# Fitting a nanobody to a Sphingomonas transglutaminase-like protein

This site posed a mixed chemical problem: a binder had to cover greasy, partly aromatic surface while accommodating acidic side chains and exposed backbone nearby. The target was a transglutaminase-like superfamily protein from an unclassified Sphingomonas, possibly just one domain of it, and the binder was a 126-residue nanobody. All structures and binding outcomes here were computed predictions, not measurements.

Target sequence: MRRATTALTMGPLRQALVIEAAASLLAARLRLRLQPFGRIMAGLGRFVPPTPVDAPLPVDLVRRRRIAQVRWAIEVAAPLMPFRAVCLQRSLAGRAMLARRGIDAILHFGGTVNAGAPDGEHAWLTADGIGVAGYPIDPATVEIGRIVPPGWP

Starting nanobody: DVQLVESGGGLVQAGGSLRVSCAASGRTLDIVAMGWFRQAPGKEREFVAAINVFFGITYYADSVKGRFTISRDSAKNTVYLQMNSLKPEDTAVYYCAARSGFPGLGPLVAGKVDYWGQGTQVTVSS

Structure prediction before any mutation:
């Protein structure tokens, strides 16, 4: 309940970010319940294999701050939701928030190499190489693919 | 709902090859993984191979690695199992399996299979 109290006493700008994140988390949950999974995934972008090394990106402090705000807002909002916000829901919410800010993000999918663990699958989101949602990641996770925006190479 | 129809089973001599296929119809956009299980008489149903629909990642049982290849034709919603270097112990009913819904991005586990086909018999004679 400390996070709920903090959310209610923070300034209006931070309250707006948390409300946006909560709405985005709810929207992600509703899409996953109401639409076929394949339709949701096809609408997100292009499926590509993981790259061995990501290309370096220029440092942009304003973009980094916006990415950090989205990450923070999701971290604050997720425990306040009346449902369990799992890694894919958090990643979809973060992607939507970043898209509204003109920031493209990469949605990653992975799994454990050791078959037999329940739900060894994990999703996470990055923007400009920065983790946004779905962290921490189990070190045993192997990335199996990613969804990049449609215009990306 | 999803319907799975297997075809291509039959009798083949040891060392030979056979390709079985499984066509999916209905709500196929819900499918996240497809694959094959087999059941020999008097034995438990066992995993053979699976393919992830989105990324094309394949999984194989140790007993078939290097001999069997799973592939998918997304336009036809059909998966294939190419079985090479067949052995008499490969004799079984081969069942197509599909997993739907979220999250579905891993090896197929029998308890998490949402749809089964009726099966197709593969018999390998010595």
């Amino acid at each position: 309940m400390r996070r709920a109290t903090t959310a209610l006493t923070m300034g209006p700008l931070r309250q707006a970010l948390v409300i946006e994140a909560a709405a985005s988390l709810l929207a992600a949950r509703l899409r996953l319940r109401l639409q076929p999974f394949g339709r949701i995934m096809a609408g997100l972008g292009r499926f590509v294999p993981p790259t061995p090394v990501d290309a370096p990106l220029p440092v942009d402090l304003v973009r980094r701050r916006r990415i950090a705000q989205v990450r923070w807002a999701i971290e604050v909002a997720a425990p306040l939701m009346p449902f369990r916000a799992v890694c894919l829901q958090r990643s979809l919410a973060g992607r939507a928030m970043l898209a509204r800010r003109g920031i493209d993000a990469i949605l990653h999918f992975g799994g454990t190499v050791n078959a037999g663990a329940p739900d060894g699958e994990h999703a996470w989101l990055t923007a400009d190489g920065i983790g946004v949602a779905g962290y921490p990641i189990d070190p045993a996770t192997v990335e199996i693919g990613r969804i990049v925006p449609p215009g990306w190479p | 709902d999803v319907q799975l129809v297997e075809s291509g089973g039959g009798l083949v001599q040891a060392g030979g090859s056979l390709r079985v296929s499984c066509a999916a119809s209905g709500r196929t956009l819900d499918i996240v993984a497809m694959g094959w299980f087999r059941q020999a008489p008097g034995k438990e149903r066992e995993f053979v191979a699976a393919i992830n629909v989105f990324f094309g990642i394949t999984y194989y049982a140790d007993s078939v690695k290097g001999r069997f290849t799973i592939s998918r034709d997304s336009a036809k919603n059909t998966v294939y199992l190419q079985m090479n270097s067949l052995k008499p112990e490969d004799t079984a009913v081969y069942y197509c399996a599909a997993r739907s819904g979220f999250p579905g991005l891993g090896p197929l586990v029998a308890g998490k299979v949402d749809y089964w086909g009726q099966g197709t018999q593969v018999t390998v004679s010595s």

Numbering runs sequentially along each chain, without an antibody scheme. Swaps were always in the binder, and the partners named for them belong to the target. Each candidate was built on and compared with the reference, the best design up to that point.

## CDR3 and the edge of CDR2

The first candidate, p.Pro107Trp/p.Leu108Pro, changed two CDR3 residues with no persistent target contact. It scored above the starting design and became the reference. Trp107 reached the target's Ala115, while Pro108 stayed clear. The indole may have added buried surface, though proline could also have helped shape the loop.

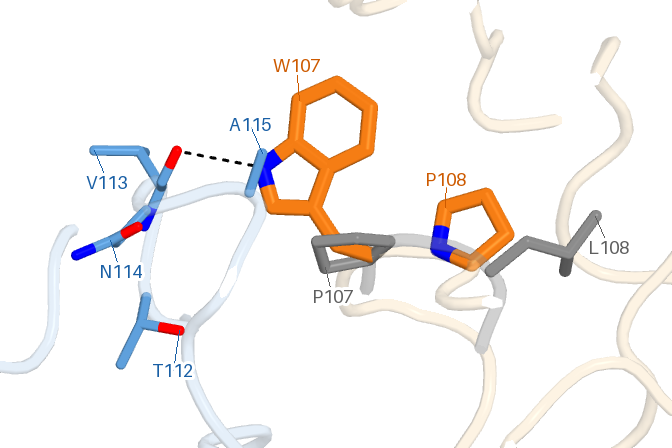
The p.Pro107Trp/p.Leu108Pro swaps near target Thr112 to Ala115, with old side chains gray, new ones orange and target residues blue. Only one of the repeated predictions is pictured each time, with dashes for its possible hydrogen bonds; the discussion ignores those that don't recur across predictions.

In p.Ile57Val/p.Arg99Lys, the old isoleucine had rested on Ile144 and the arginine had paired with Asp119. Predicted binding was essentially unchanged, so the reference stayed. Val57 only grazed Ile144, and Lys99 paired with Glu121, apparently trading one salt bridge for a comparable one.

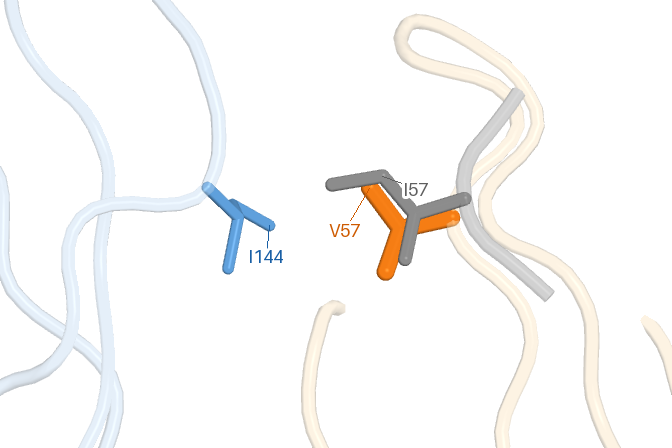
The p.Ile57Val swap beside target Ile144.

Next came p.Leu29Phe/p.Tyr59Asp. Leu29 had shared a backbone hydrogen bond with Gly38, and Tyr59 had brushed Ile144. The result was a large predicted loss. The model could not place this binder reliably, so contacts offered no explanation.

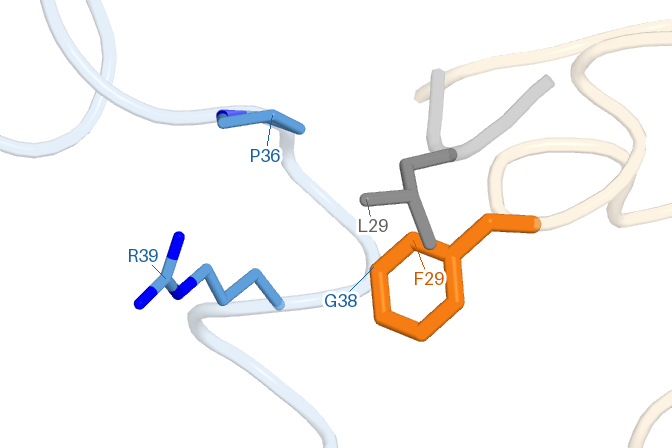
The p.Leu29Phe swap near target Pro36, Gly38 and Arg39.

The candidate p.Phe55Gln/p.Gly101Tyr replaced a ring nestled among the target's Phe47, Phe109, Ile144, Gly145 and Arg146, plus a glycine skimming Phe37. It scored far below the reference, again without a trustworthy pose. A polar amide probably suited that greasy patch poorly, but tyrosine might also have crowded CDR3.

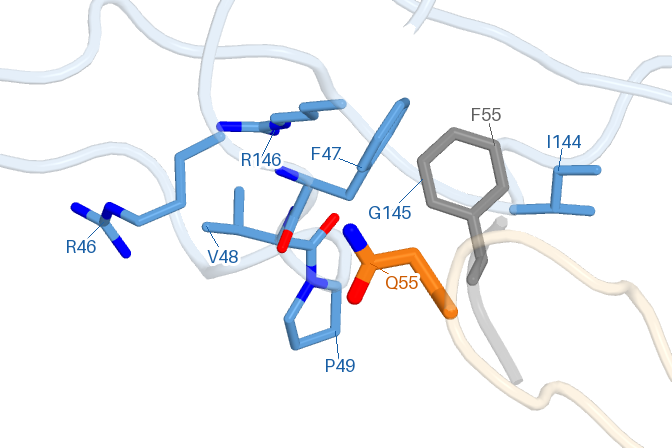
The p.Phe55Gln variant laid onto the earlier pose, near target Arg46 to Pro49 and Ile144 to Arg146.

With p.Tyr59Arg/p.Val109Ala, two light contacts were altered, to Ile144 and Ala115 respectively. The modelled interaction got weaker. Neither new residue held on to the target, and the salt bridge from binder Lys112 to Asp119 disappeared, which may have contributed.

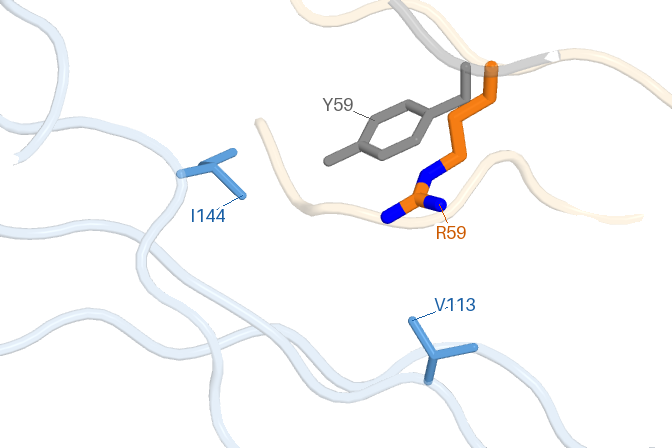
The p.Tyr59Arg swap near target Val113 and Ile144.

The pair p.Ile57Pro/p.Lys112Asn changed the residue lying on Ile144 and the lysine bridging to Asp119. Predicted binding was weaker. Pro57 kept its contact, while Asn112 lay against Pro118. Losing the charge pair plausibly mattered in this pose, as might proline's backbone constraint.

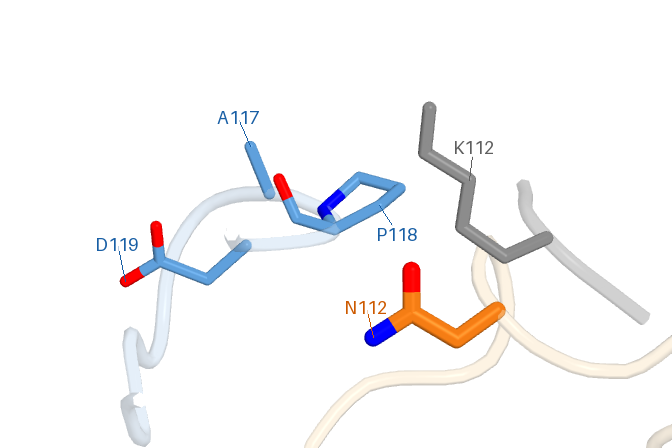
The p.Lys112Asn swap near target Ala117, Pro118 and Asp119.

## Around the target's Phe37 and Phe47

In p.Ile57Val/p.Phe102Lys, Ile57 had touched Ile144, and Phe102 had sat among Phe37, Cys87, Leu88, Phe109, Glu121, His122 and Ala123. This brought a large predicted gain, and both swaps entered the reference.

The binder shifted. Val57 still met Ile144, while Lys102 hydrogen-bonded to the backbone of the target's Leu32, Arg33 and Gln35. The binder's framework Phe47 gained Ala117 and Pro118, and Lys112 lost its salt bridge. Carbonyls at a helix end welcome an ammonium group, so lysine probably supplied a cap. Valine had already appeared in a neutral pair, which also pointed toward lysine, though neither was tested alone.

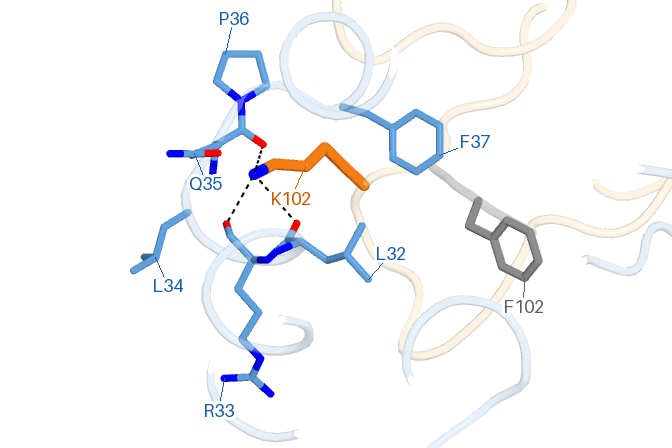
The p.Phe102Lys swap near target Leu32 to Phe37, with the old binder laid onto the new pose.

Two aromatics changed in p.Phe54Ile/p.Trp107Leu. Phe54 had covered the target's Phe37, Gly38, Met41 and Phe47, and Trp107 now lay on Phe109 and Glu121. The candidate scored far lower. Ile54 kept only the two phenylalanines, and binder Leu29 and Asp30 lost their hydrogen bonds to the target backbone. Leu107 met Gly110, Glu121 and Ile144 and bonded through its backbone to Glu121, but these gains apparently could not compensate.

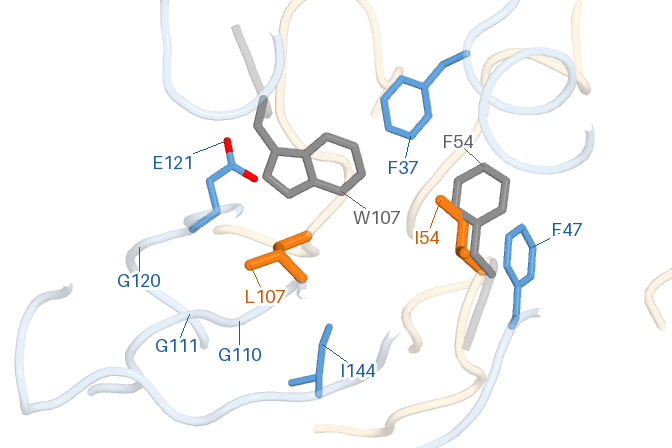
The p.Phe54Ile/p.Trp107Leu swaps near target Phe37, Phe47, Glu121 and Ile144, with the old binder laid onto the new pose.

The candidate p.Phe55Trp/p.Val109Ile enlarged the ring spanning the target's Phe47, Phe109 and Ile144 to Arg146, along with the valine now on Gly120. It was predicted to destabilize the complex greatly. Trp55 retained only the phenylalanines, Ile109 lost contact, and both CDR1 hydrogen bonds vanished. Extra bulk may have kept the binder from seating properly.

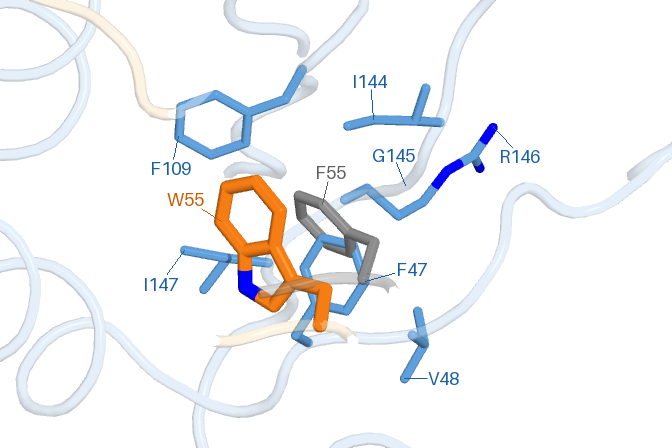
The p.Phe55Trp swap near target Phe47, Val48, Phe109 and Ile144 to Ile147.

For p.Gly101Glu/p.Val109Thr, the original contacts were a faint one with Phe37 and a firmer one with Gly120. Predicted binding was much weaker. The pose moved, Glu101 still only skimmed Phe37, and Thr109 came away. Binder Phe47 and Tyr59 lost Pro118 and Val113 respectively. Either added polarity or the loss of glycine's flexibility could have been responsible.

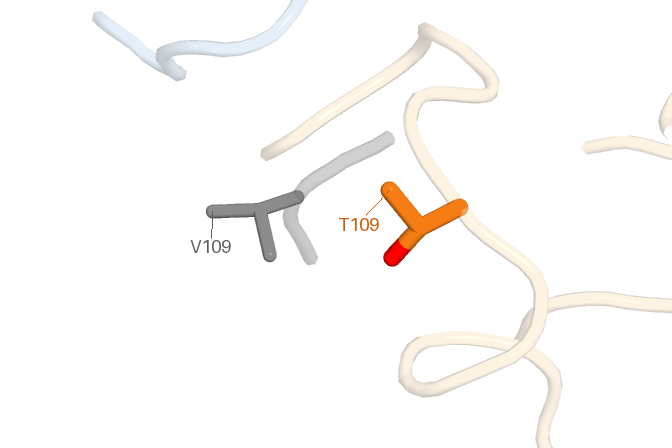
The p.Val109Thr swap, with the old binder laid onto the new pose and no target residue close enough to draw.

In p.Leu29Asn/p.Arg99Asn, the leucine had leaned on Pro36 and bonded to Gly38, while the arginine now paired with Glu121. A large predicted loss followed. Asn29 preserved the backbone bond but not the packing, and Asn99 had no lasting partner. The short, neutral amides probably could replace neither the greasy contact nor the charge.

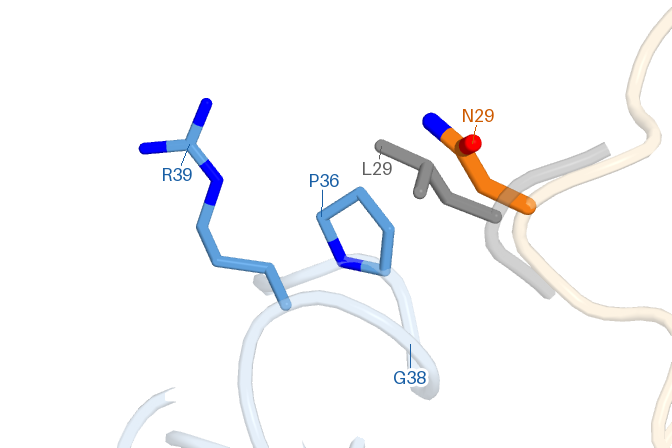
The p.Leu29Asn swap near target Pro36, Gly38 and Arg39.

The swaps p.Phe54Tyr/p.Phe55Leu altered both CDR2 rings, which together had stretched from the Phe37 helix to the Ile144 strand. The modelled interaction got much weaker. Tyr54 lost Gly38, Leu55 met only the target's Phe47, Val48 and Gly145, and binder Val57 left Ile144. Even conservative replacements seemed to fit this surface less well.

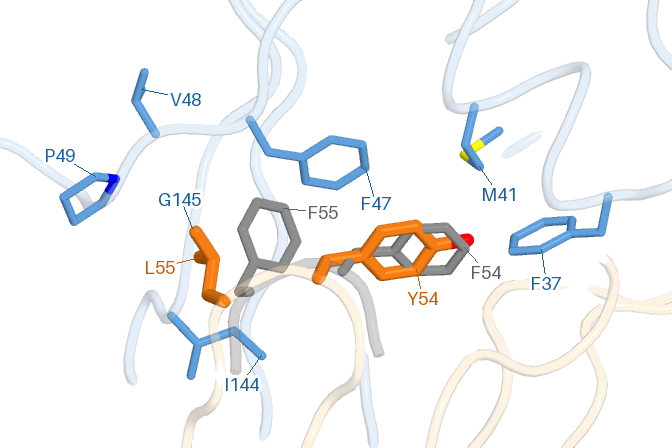
The p.Phe54Tyr/p.Phe55Leu swaps near target Phe37, Met41, Phe47, Ile144 and Gly145.

## The target's Val113 to Glu121 segment and the surrounding rim

In p.Gly106Gln/p.Ala110Lys, the glycine had no regular partner and the alanine had grazed Pro118, Asp119 and Gly120. This scored far below the reference. Gln106 reached Glu121, but Lys110 lay on Ala115 without forming a salt bridge. Binder Lys102 lost Gln35 and Leu29 lost Pro36, suggesting that the longer side chains disturbed the fit elsewhere.

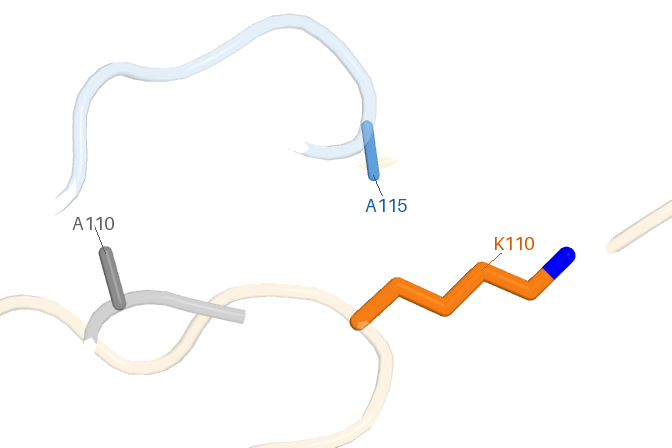
The p.Ala110Lys swap near target Ala115, with the old binder laid onto the new pose.

Before p.Tyr59Asn/p.Val109Tyr, the tyrosine had spanned Val113 and Pro118, and the valine had rested on Gly120. The predicted loss was large. Asn59 kept only Pro118, Tyr109 found no stable contact, and binder Lys102 again lost Gln35. Asparagine was probably too small to cover both nonpolar partners.

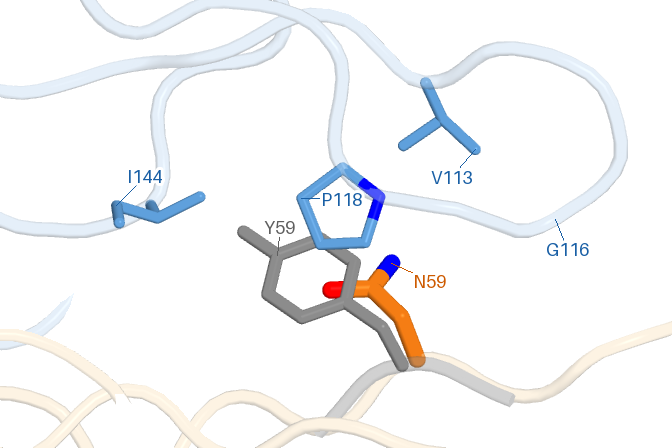
The p.Tyr59Asn swap near target Val113, Gly116, Pro118 and Ile144.

The candidate p.Asp30Val/p.Phe55Leu changed an aspartate hydrogen-bonded to Phe37's backbone and the ring between the target's Phe47 and Ile144. Predicted binding fell steeply, and no reliable pose emerged. Valine's side chain cannot hydrogen-bond and leucine lacks a flat face, so either could have contributed.

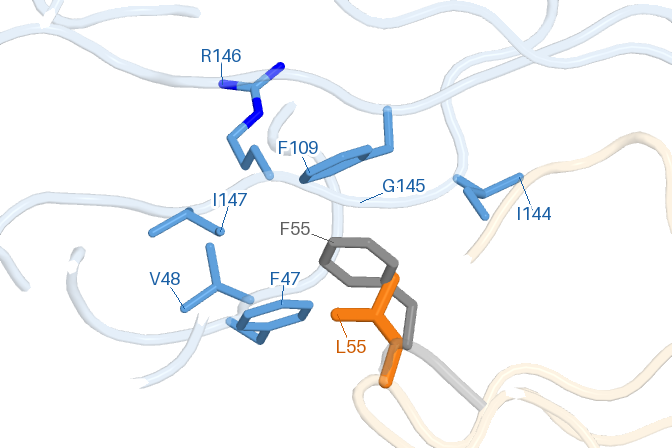
The p.Phe55Leu swap near target Phe47, Val48, Phe109 and Ile144 to Ile147.

With p.Lys102Phe/p.Pro108Met, the lysine bonded to Leu32, Arg33 and Gln35 reverted, and a proline clear of the target changed too. The candidate scored far lower. The pose shifted, returning Phe102 to Leu88, Phe109 and Glu121 to Ala123, while Met108 brushed Val113. Binder Leu29, Asp30 and Phe47 all lost contacts. This supported lysine as an anchor for the pose, with methionine a remaining confounder.

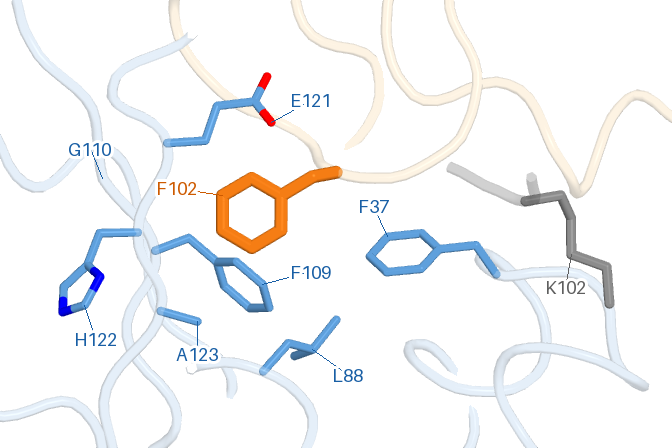
The p.Lys102Phe swap near target Phe37, Leu88, Phe109 and Glu121 to Ala123, with the old binder laid onto the new pose.

The pair p.Pro108Tyr/p.Ala110Tyr replaced that same proline and the alanine skimming Pro118 to Gly120. It scored about level, and the reference was kept. Tyr108 grazed Glu121 and Tyr110 lay on Asp119. There was apparently room for rings here, but little to gain against acidic partners.

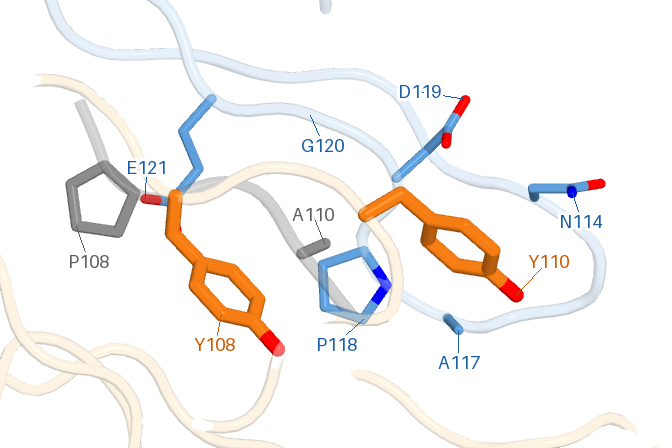
The p.Pro108Tyr/p.Ala110Tyr swaps near target Asn114 and Ala117 to Glu121.

In p.Val32Leu/p.Phe54Asn, both original residues had pressed on Phe37, with Phe54 also covering the target's Gly38, Met41 and Phe47. The swaps were predicted to destabilize the complex severely. The pose moved, binder Leu32 lost contact, and Asn54 only skimmed Phe37 and Gly38. Binder Phe55 picked up Phe37 and Met41, perhaps filling the vacancy, while both CDR1 hydrogen bonds broke.

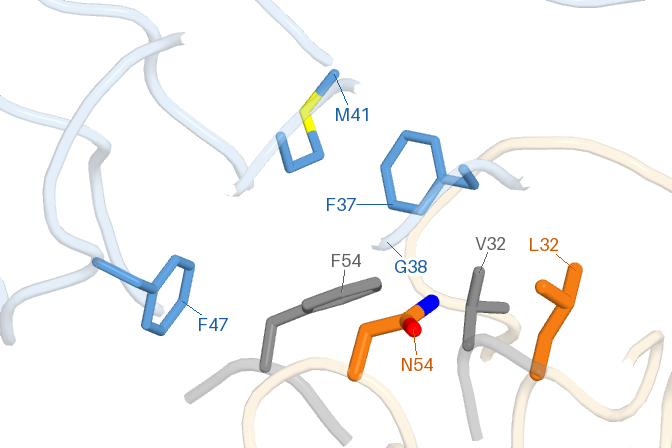
The p.Val32Leu/p.Phe54Asn swaps near target Phe37, Gly38, Met41 and Phe47.

## What this target wanted

The best design carried p.Ile57Val/p.Phe102Lys/p.Pro107Trp/p.Leu108Pro. It scored far above the start, with a confidently predicted interface.

Final nanobody: DVQLVESGGGLVQAGGSLRVSCAASGRTLDIVAMGWFRQAPGKEREFVAAINVFFGVTYYADSVKGRFTISRDSAKNTVYLQMNSLKPEDTAVYYCAARSGKPGLGWPVAGKVDYWGQGTQVTVSS

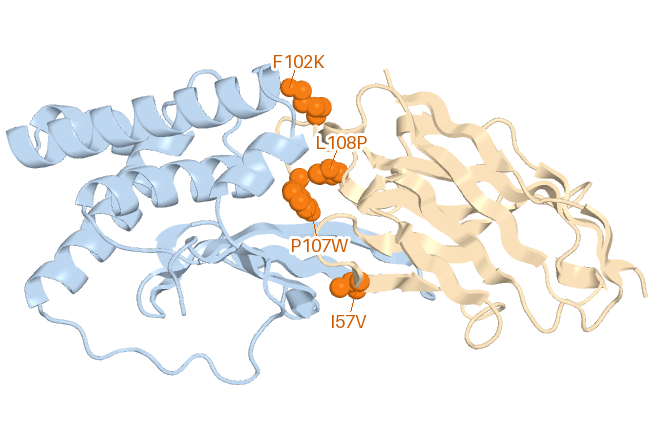
The final complex, with the target pale blue, the binder pale orange and side chains that differ from the start as orange spheres.

The predictions favored phenylalanine at binder positions 54 and 55, covering the greasy surface around the target's Phe37, Met41, Phe47, Phe109 and Ile144, flanked by compact Val32 and Val57. They favored lysine at 102 for the backbone near the helix end, and a positive side chain at 99 for Glu121. In CDR1, Leu29 and Asp30 held the target's Pro36 to Gly38. Binder Phe47, Tyr59, Trp107 and Val109 supplied nonpolar cover along Val113 to Glu121.

Because swaps came in pairs, individual preferences remained inferences. Still, the predictions argued against resizing either CDR2 phenylalanine or making it polar, replacing Tyr59 or Val109, or adding side chains at the CDR3 glycines. They also gave no reason to add contacts for their own sake, since new ones repeatedly failed to offset disruption of the CDR1 and Lys102 hydrogen bonds.